Minibinder variants against an Htaa domain-containing protein

The target was an Htaa domain-containing protein from Actinomycetes, possibly a single domain of it. Its binding site comprised an exposed strand, the neighbouring loops and a helical segment near the N-terminus.

Target sequence: MNKWTLRTAAVASVAAVALTGLTTPSYAQTSATSAQQSTARTTATVTVPYISRTRIDGVWTAIEGYTRDYTVTAPATASPNSVFRVKFDSAPIFAVPAHNEKLTDLRIAYRVSGNVTILGYRLKGGSNLGGAHFWVQRNGSDLIVRSNATFQGGVEFDAPDLVVKVRAGASGAVTTSPGGSSFADPAFYWYRKHAVNGQWDPFENYVDPASPVTFTTTTIG

Starting minibinder, 63 residues: MIIIPIQMEVDPEDAKLVMSMLAKKLKKLKKKYKGYEITARIGITYNYKTGKLRYNIVITIKK

This is the structural model for those sequences.
């Protein structure tokens, strides 16, 4: 007897629909304006739409309407040459078990741009990780949260937050956004064993360059 | 260019059967249209009034 734990469809877009649901709206809504520090920090949840695809029996298959929510915290302003932190928090992940037996090679790409120097970065938090190892791969302005651990379909987990320590330049701004640029350099990625056909294929997602997404902007000065 | 639209609405517990049907159809199409480029597009929505999943699948076959 098969039992759906979430009301989802057969591909990775199904997992996104189940996790976020049409009845769980927090799209682009700032959850708090109240993080009071000497420089006002903001926390906002941004829904990122992707250009998405997977492969099914050797056929590349576009997935319409796939999105993920990110909660990103950064100051609105920074003094020239000052140090501050950005926190990226990706929504929990639930791979629909009817289509994903399991997944591995998880990648979540973030970008820090503008007049900025990255001083360091670390991972913190997460849930239901079962001791999985996560690390950060740097690719230019991109920081990619990665794990080679296996996560079972039907079991929700939350990847660790990425905290980035930066130094503002003399002027201009620091912006944050999803990383990646293409299916070959994705913003969000996993490699999954398909629950129906047993085949391992990628789930590749990137942000349409014609419709860029910005999480935060920190004005210098 | 050949365009094959498939639309169906199913209970969530039957989503695995939809994907099994799709896999079978893609295998048959790959055999029938050897040498063609075959791609697919899947849209899935949830109907909160009926509790069902609506699949909108488009298979495109071209040389």
């Amino acid at each position: 007897m098969n039992k759906w734990t979430l009301r989802t469809a057969a591909v990775a877009s199904v997992a996104a629909v189940a996790l976020t649901g049409l009845t769980t709206p927090s799209y682009a809504q700032t959850s708090a304006t109240s993080a009071q520090q000497s420089t006002a920090r903001t926390t906002a949840t941004v829904t990122v739409p992707y250009i998405s695809r997977t492969r099914i029996d050797g056929v590349w298959t576009a997935i319409e309407g796939y999105t993920r929510d990110y909660t990103v915290t950064a100051p609105a302003t920074a003094s020239p040459n000052s140090v501050f932190r950005v926190k990226f928090d990706s929504a929990p992940i639930f791979a629909v078990p009817a289509h994903n037996e399991k997944l591995t090679d998880l990648r979540i790409a973030y970008r820090v741009s503008g007049n900025v120097t990255i001083l360091g970065y670390r991972l913190k938090g997460g849930s239901n990780l079962g001791g999985a190892h996560f690390w950060v791969q740097r690719n230019g302005s991109d920081l990619i949260v990665r794990s080679n651990a296996t996560f079972q379909g039907g079991v929700e987990f939350d990847a660790p937050d990425l905290v980035v320590k930066v130094r503002a330049g003399a002027s201009g701004a620091v912006t944050t956004s999803p990383g990646g640029s293409s299916f070959a350099d994705p913003a969000f990625y996993w490699y999954r064993k398909h629950a129906v056909n047993g085949q391992w294929d990628p789930f590749e997602n990137y942000v349409d360059p014609a419709s860029p997404v910005t999480f935060t902007t920190t004005t210098i000065g | 260019m050949i365009i094959i639209p498939i639309q169906m609405e199913v209970d969530p517990e039957d989503a695995k059967l939809v994907m099994s049907m799709l896999a079978k159809k893609l295998k048959k199409l790959k055999k029938k249209y050897k040498g063609y480029e075959i791609t697919a597009r899947i849209g899935i929505t949830y109907n909160y009034k009926t509790g069902k999943l609506r699949y909108n699948i488009v298979i495109t076959i071209k040389k």

All structures and binding outcomes here were predicted computationally, and none was measured in an experiment. Residues belong to the binder unless marked as the target's.

In the starting design, A40 and I42 in the second strand made backbone hydrogen bonds with target W60, A62 and E64, and R41 formed a salt bridge with target E64. Along the helix, K16 and M19 lay against target A98, H99, H194 and V196, while L26 and K30 joined the strand residue I38 around target V59. Each variant was built on the best design up to that point, called the template.

M19R with I38H probably impaired binding severely. M19 had rested on target H99 and H194, and I38 on target V59, but the variant could not be placed reliably. Putting polar groups at these hydrophobic contacts may have been costly, though neither substitution was tested alone.

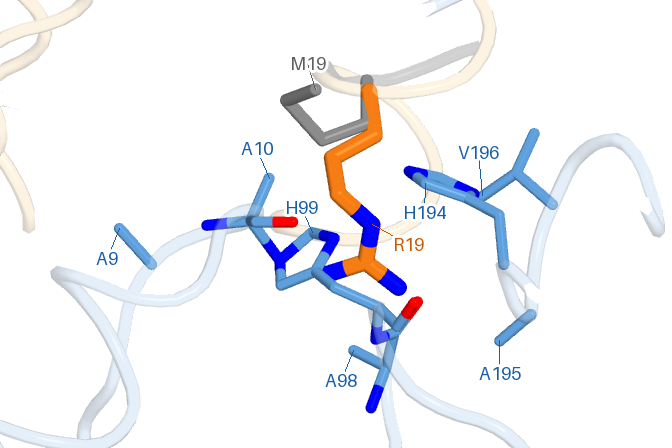
M19R laid onto the template's pose, with the old side chain gray, the new one orange and target residues, including H99 and H194, blue. Dashes in these pictures mark polar contacts in a single prediction; the text follows the consensus of the predictions, so the two can differ.

The variant with K16Y, I38V and L53N was predicted to be no different as a binder, and the template stayed. In a shifted pose, tyrosine still met target A98 and V196, and the smaller valine still reached target V59. N53 gave up leucine's contacts with target T8 and A9, and K30 lost its hydrogen bond to the backbone of target D57, while S20 gained contact with target V196.

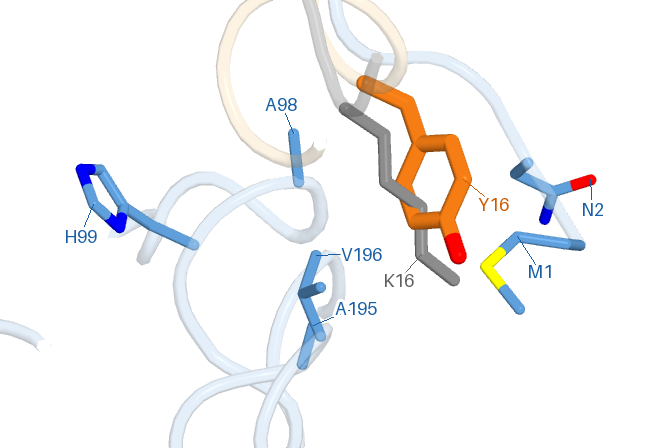
K16Y beside target A98, H99, A195 and V196.

After M19I, the modelled interface was about as stable as before, and the substitution was not kept. The binder shifted, with isoleucine retaining target H99 and H194 and adding target V196. A branched hydrophobic side chain apparently could stand in for methionine here.

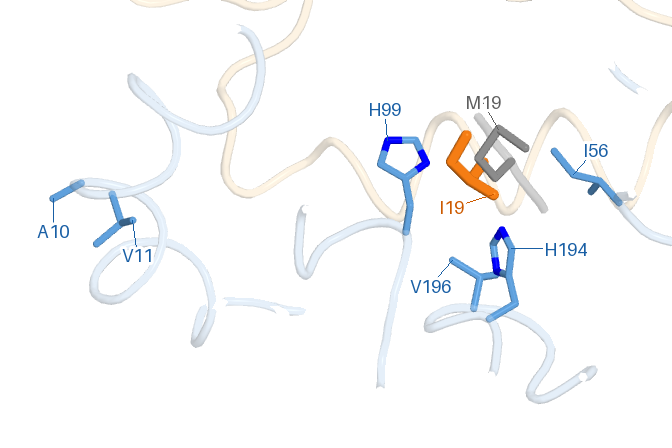
M19I among target I56, H99, H194 and V196.

Together, K16R, R41L and Y46F greatly reduced predicted engagement relative to the template, leaving no dependable pose. Leucine could not form R41's salt bridge with target E64, and phenylalanine lacked the hydroxyl of Y46, a residue that had hydrogen-bonded to target R7. Either loss might have mattered, as might the bulkier arginine beside target A98 and V196.

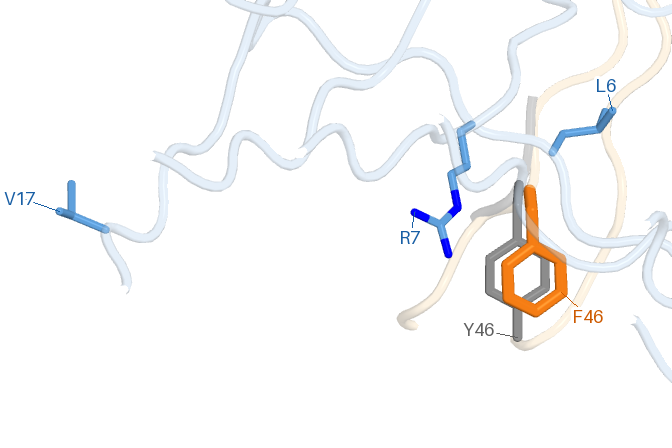
Y46F with target L6, R7 and V17.

Pairing M19I with L26A was a probable impairment. The binder's position became uncertain. Since M19I alone had been neutral, suspicion fell on L26A, whose methyl group was presumably too short to cover target I56 and V59 as leucine had.

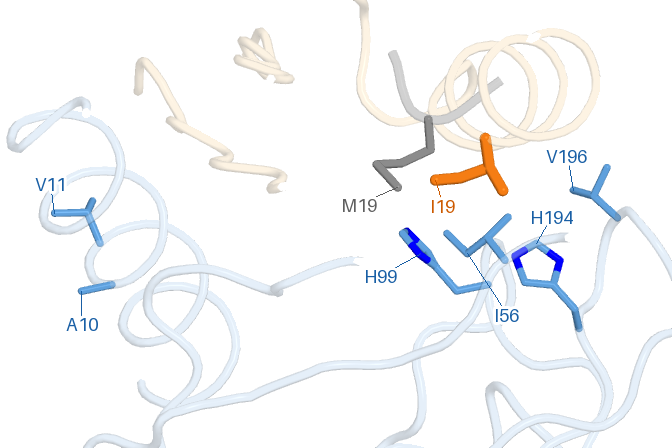
M19I near target H99, H194 and V196.

The K16Y and L53N variant seemed in the model to bind much like the template, and was set aside. The pose moved, Y16 leaned only on target A98, and N53 had no lasting partner. The contacts of L53 with target T8 and A9 again looked dispensable.

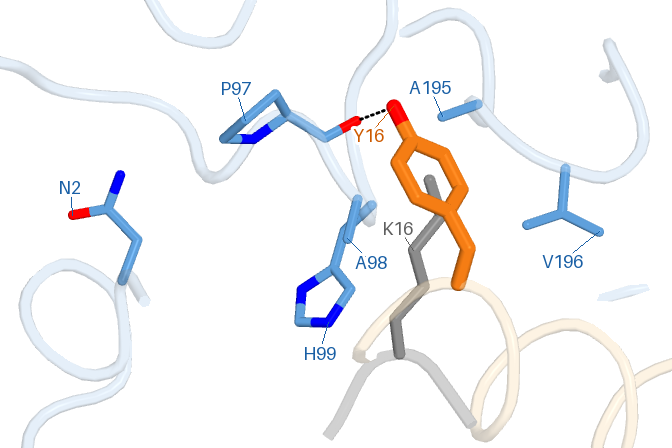
K16Y alongside target P97, A98, H99 and V196.

With A40L, the interface was plausibly as stable as before, so alanine was retained. Leucine preserved the backbone hydrogen bonds to target W60 and A62 and reached target V59 as well as T61. However, the binder moved, separating L26 from target I56 and K30 from target V59, so the gain and losses may have cancelled.

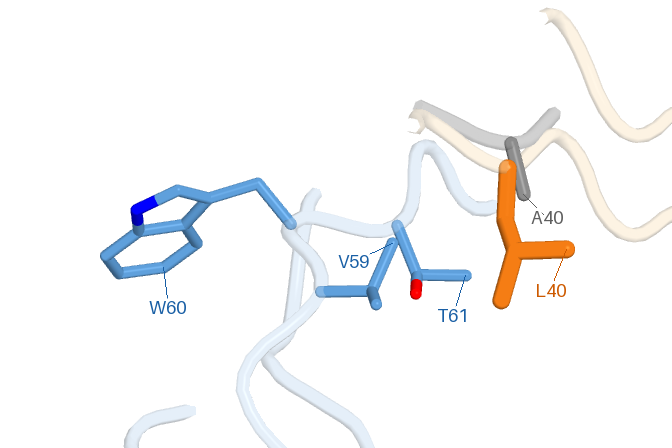
A40L next to target V59, W60 and T61.

A23H greatly improved predicted engagement, and this variant became the template. The alanine, midway along the helix, had only grazed target D57. Histidine reached target I56, H194, V196 and N197 and formed a hydrogen bond with the last of these. As the pose adjusted, K16 also gained a hydrogen bond to the backbone of target A195. The larger polar side chain apparently filled unused space and supplied a partner for the target's amide.

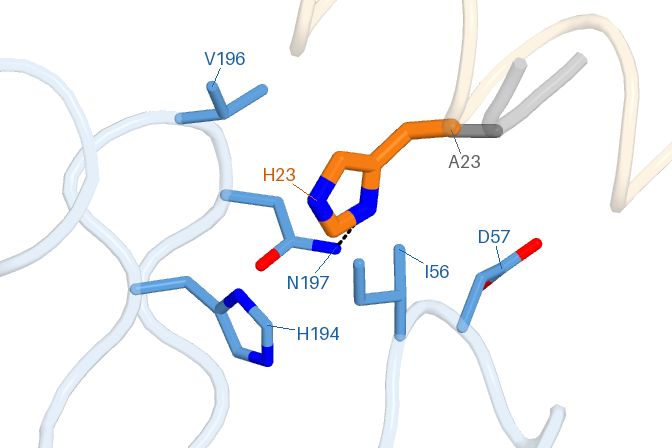
A23H among target I56, D57, H194, V196 and N197.

Combining E13N, D14N and A40K probably caused a large impairment. No reliable complex emerged. The loop residues E13 and D14 had made little or no contact, whereas A40 lay against target T61 within the strand pairing. Leucine had been tolerated there earlier, so lysine's charge was a likelier problem than its size, although the loop substitutions could not be excluded.

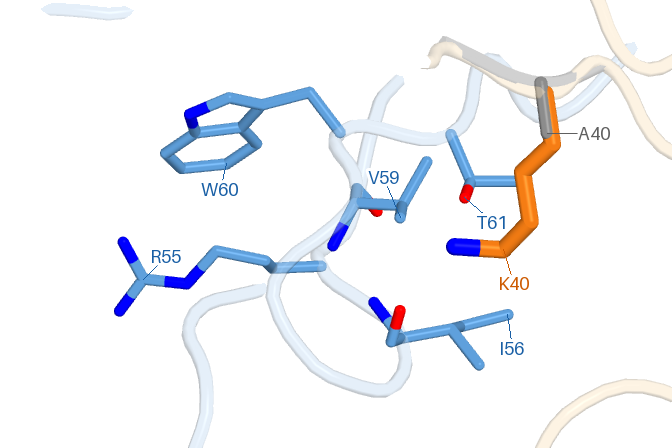
A40K laid onto the template's pose, near target I56, V59, W60 and T61.

The H23N and G43K variant was predicted to be a stronger binder, and both substitutions were carried forward. Asparagine let go of target I56 and H194 but kept contact with target V196 and the hydrogen bond to target N197, suggesting that the ring was not essential. On the second strand, lysine lay against target E64, which glycine had scarcely reached. Their charges were complementary, but no salt bridge appeared, and the gain could not be assigned to either substitution alone.

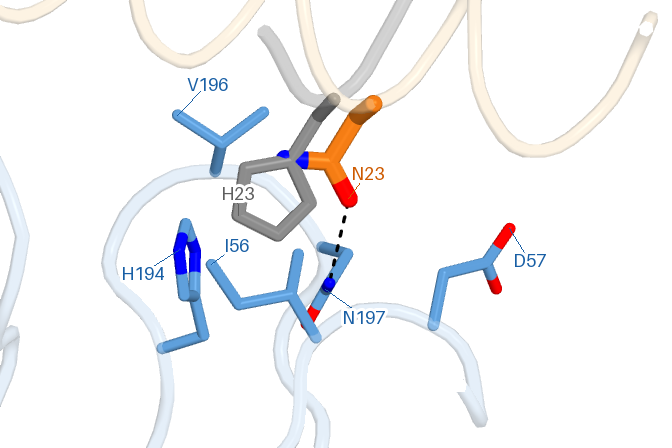
H23N with target I56, H194, V196 and N197.

After D11L, E13K and S20Q, the computed interface was more stable, and all three entered the template. Glutamine extended from the helix onto target V196, which serine had only brushed, and K27 gained a salt bridge with target D57. Loop positions 11 and 13 made no persistent contact before or after. S20Q thus offered the most direct explanation, though indirect effects of the loop remained possible.

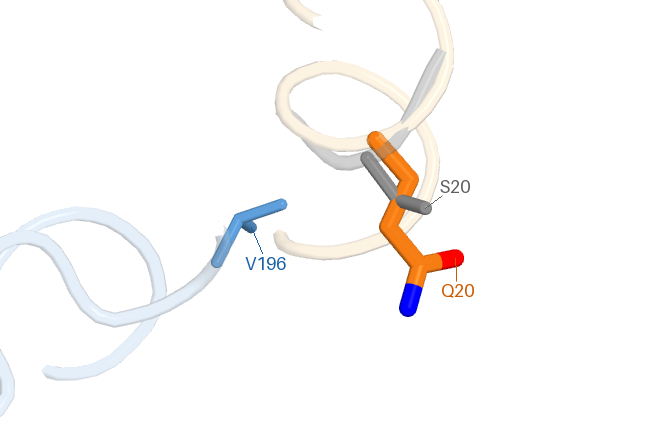
S20Q beside target V196.

A15G with I38W sharply reduced expected engagement. Position 15 stayed at the fringe of target A98 and tryptophan still touched target V59, but N23 lost its packing against target N197 and L26 its contact with target I56. The bulky ring may have displaced the helix, or glycine may have loosened it.

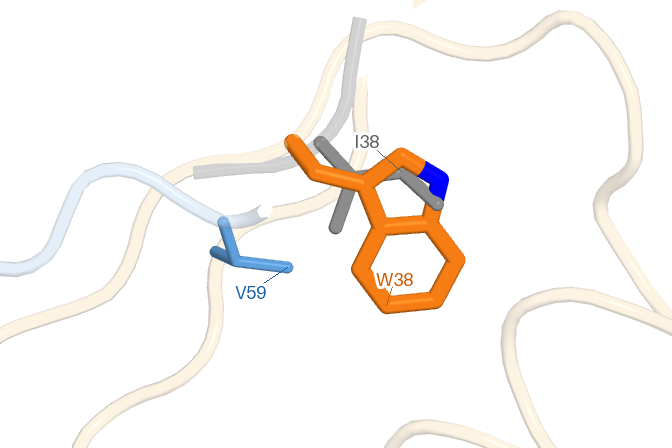
I38W beside target V59.

R41K probably made no difference to binding and was not adopted. Lysine reproduced arginine's contact with target A62 and its salt bridge to target E64, suggesting that either positive side chain served. The bridge between K27 and target D57 disappeared without evident cost.

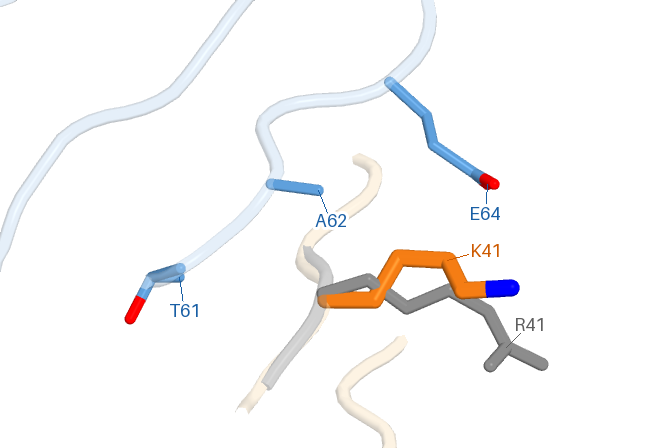
R41K with target T61, A62 and E64.

Modelled with the target, the Y48V and L53K variant seemed neither stronger nor weaker, and the template stood. Valine lost tyrosine's glancing contact with target R7, while lysine just approached target V96. Both positions appeared peripheral.

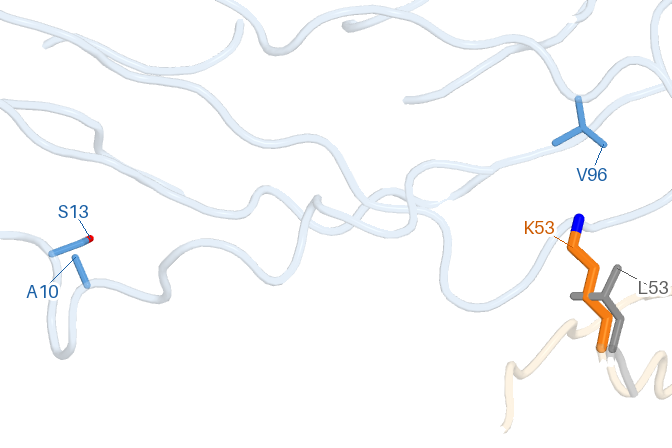
L53K near target A10, S13 and V96.

After M19I, K30E and I38V, the interface was predicted to be less stable. K30 had held target D57 through a salt bridge and a hydrogen bond to its backbone, whereas glutamate only lay against target V59. K27 also lost its bridge, and N23 its packing on target N197. I19 traded target H194 for V196, and V38 stayed on target V59. Because M19I and I38V had appeared in neutral variants of an earlier template, repulsion between E30 and target D57 was the likeliest cause.

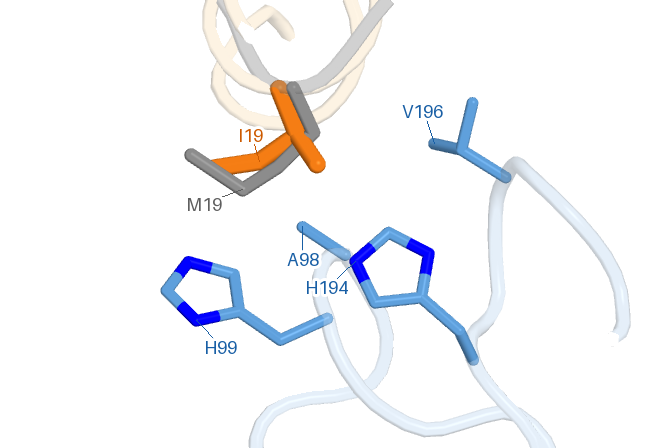
M19I among target A98, H99, H194 and V196.

The best design overall carried D11L, E13K, S20Q, A23N (by way of histidine) and G43K. It was predicted to bind far better than the starting design, with a confidently modelled interface.

Final sequence: MIIIPIQMEVLPKDAKLVMQMLNKKLKKLKKKYKGYEITARIKITYNYKTGKLRYNIVITIKK

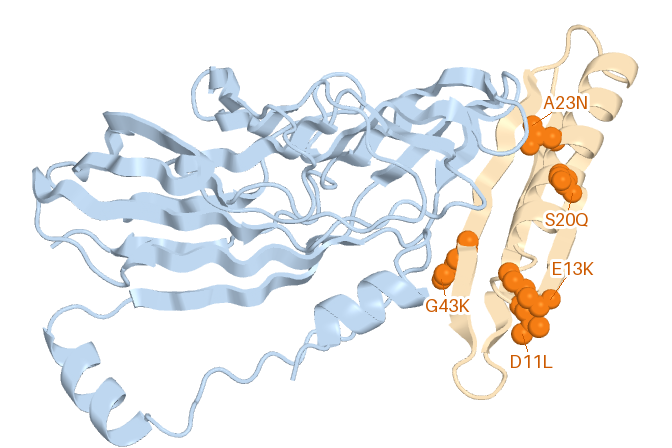
The whole final complex, with the target pale blue, the binder pale orange and side chains that differ from the start as orange spheres.

The predictions favored a binder that paired one strand with target W60 to E64 and laid a helix across the adjacent loops. On the strand, this meant backbone hydrogen bonds from positions 40 and 42, with alanine or leucine at 40, and arginine or lysine at 41 facing target E64, accompanied by K43. On the helix, the clearest preference was for a polar side chain at 23 able to hydrogen-bond to target N197. K16 and Q20 covered target V196, a hydrophobic residue at 19 met target H99, and Y55 on the third strand hydrogen-bonded to that same histidine. L26 and a modest aliphatic residue at 38 suited the patch at target I56 and V59, while lysines at 27 and 30 complemented target D57.

The changes to avoid, all inferred from variants with several substitutions, were charge at 19 or 40, a short side chain at 26, an acid at 30, a ring at 38, loss of the positive charge at 41 and glycine at 15.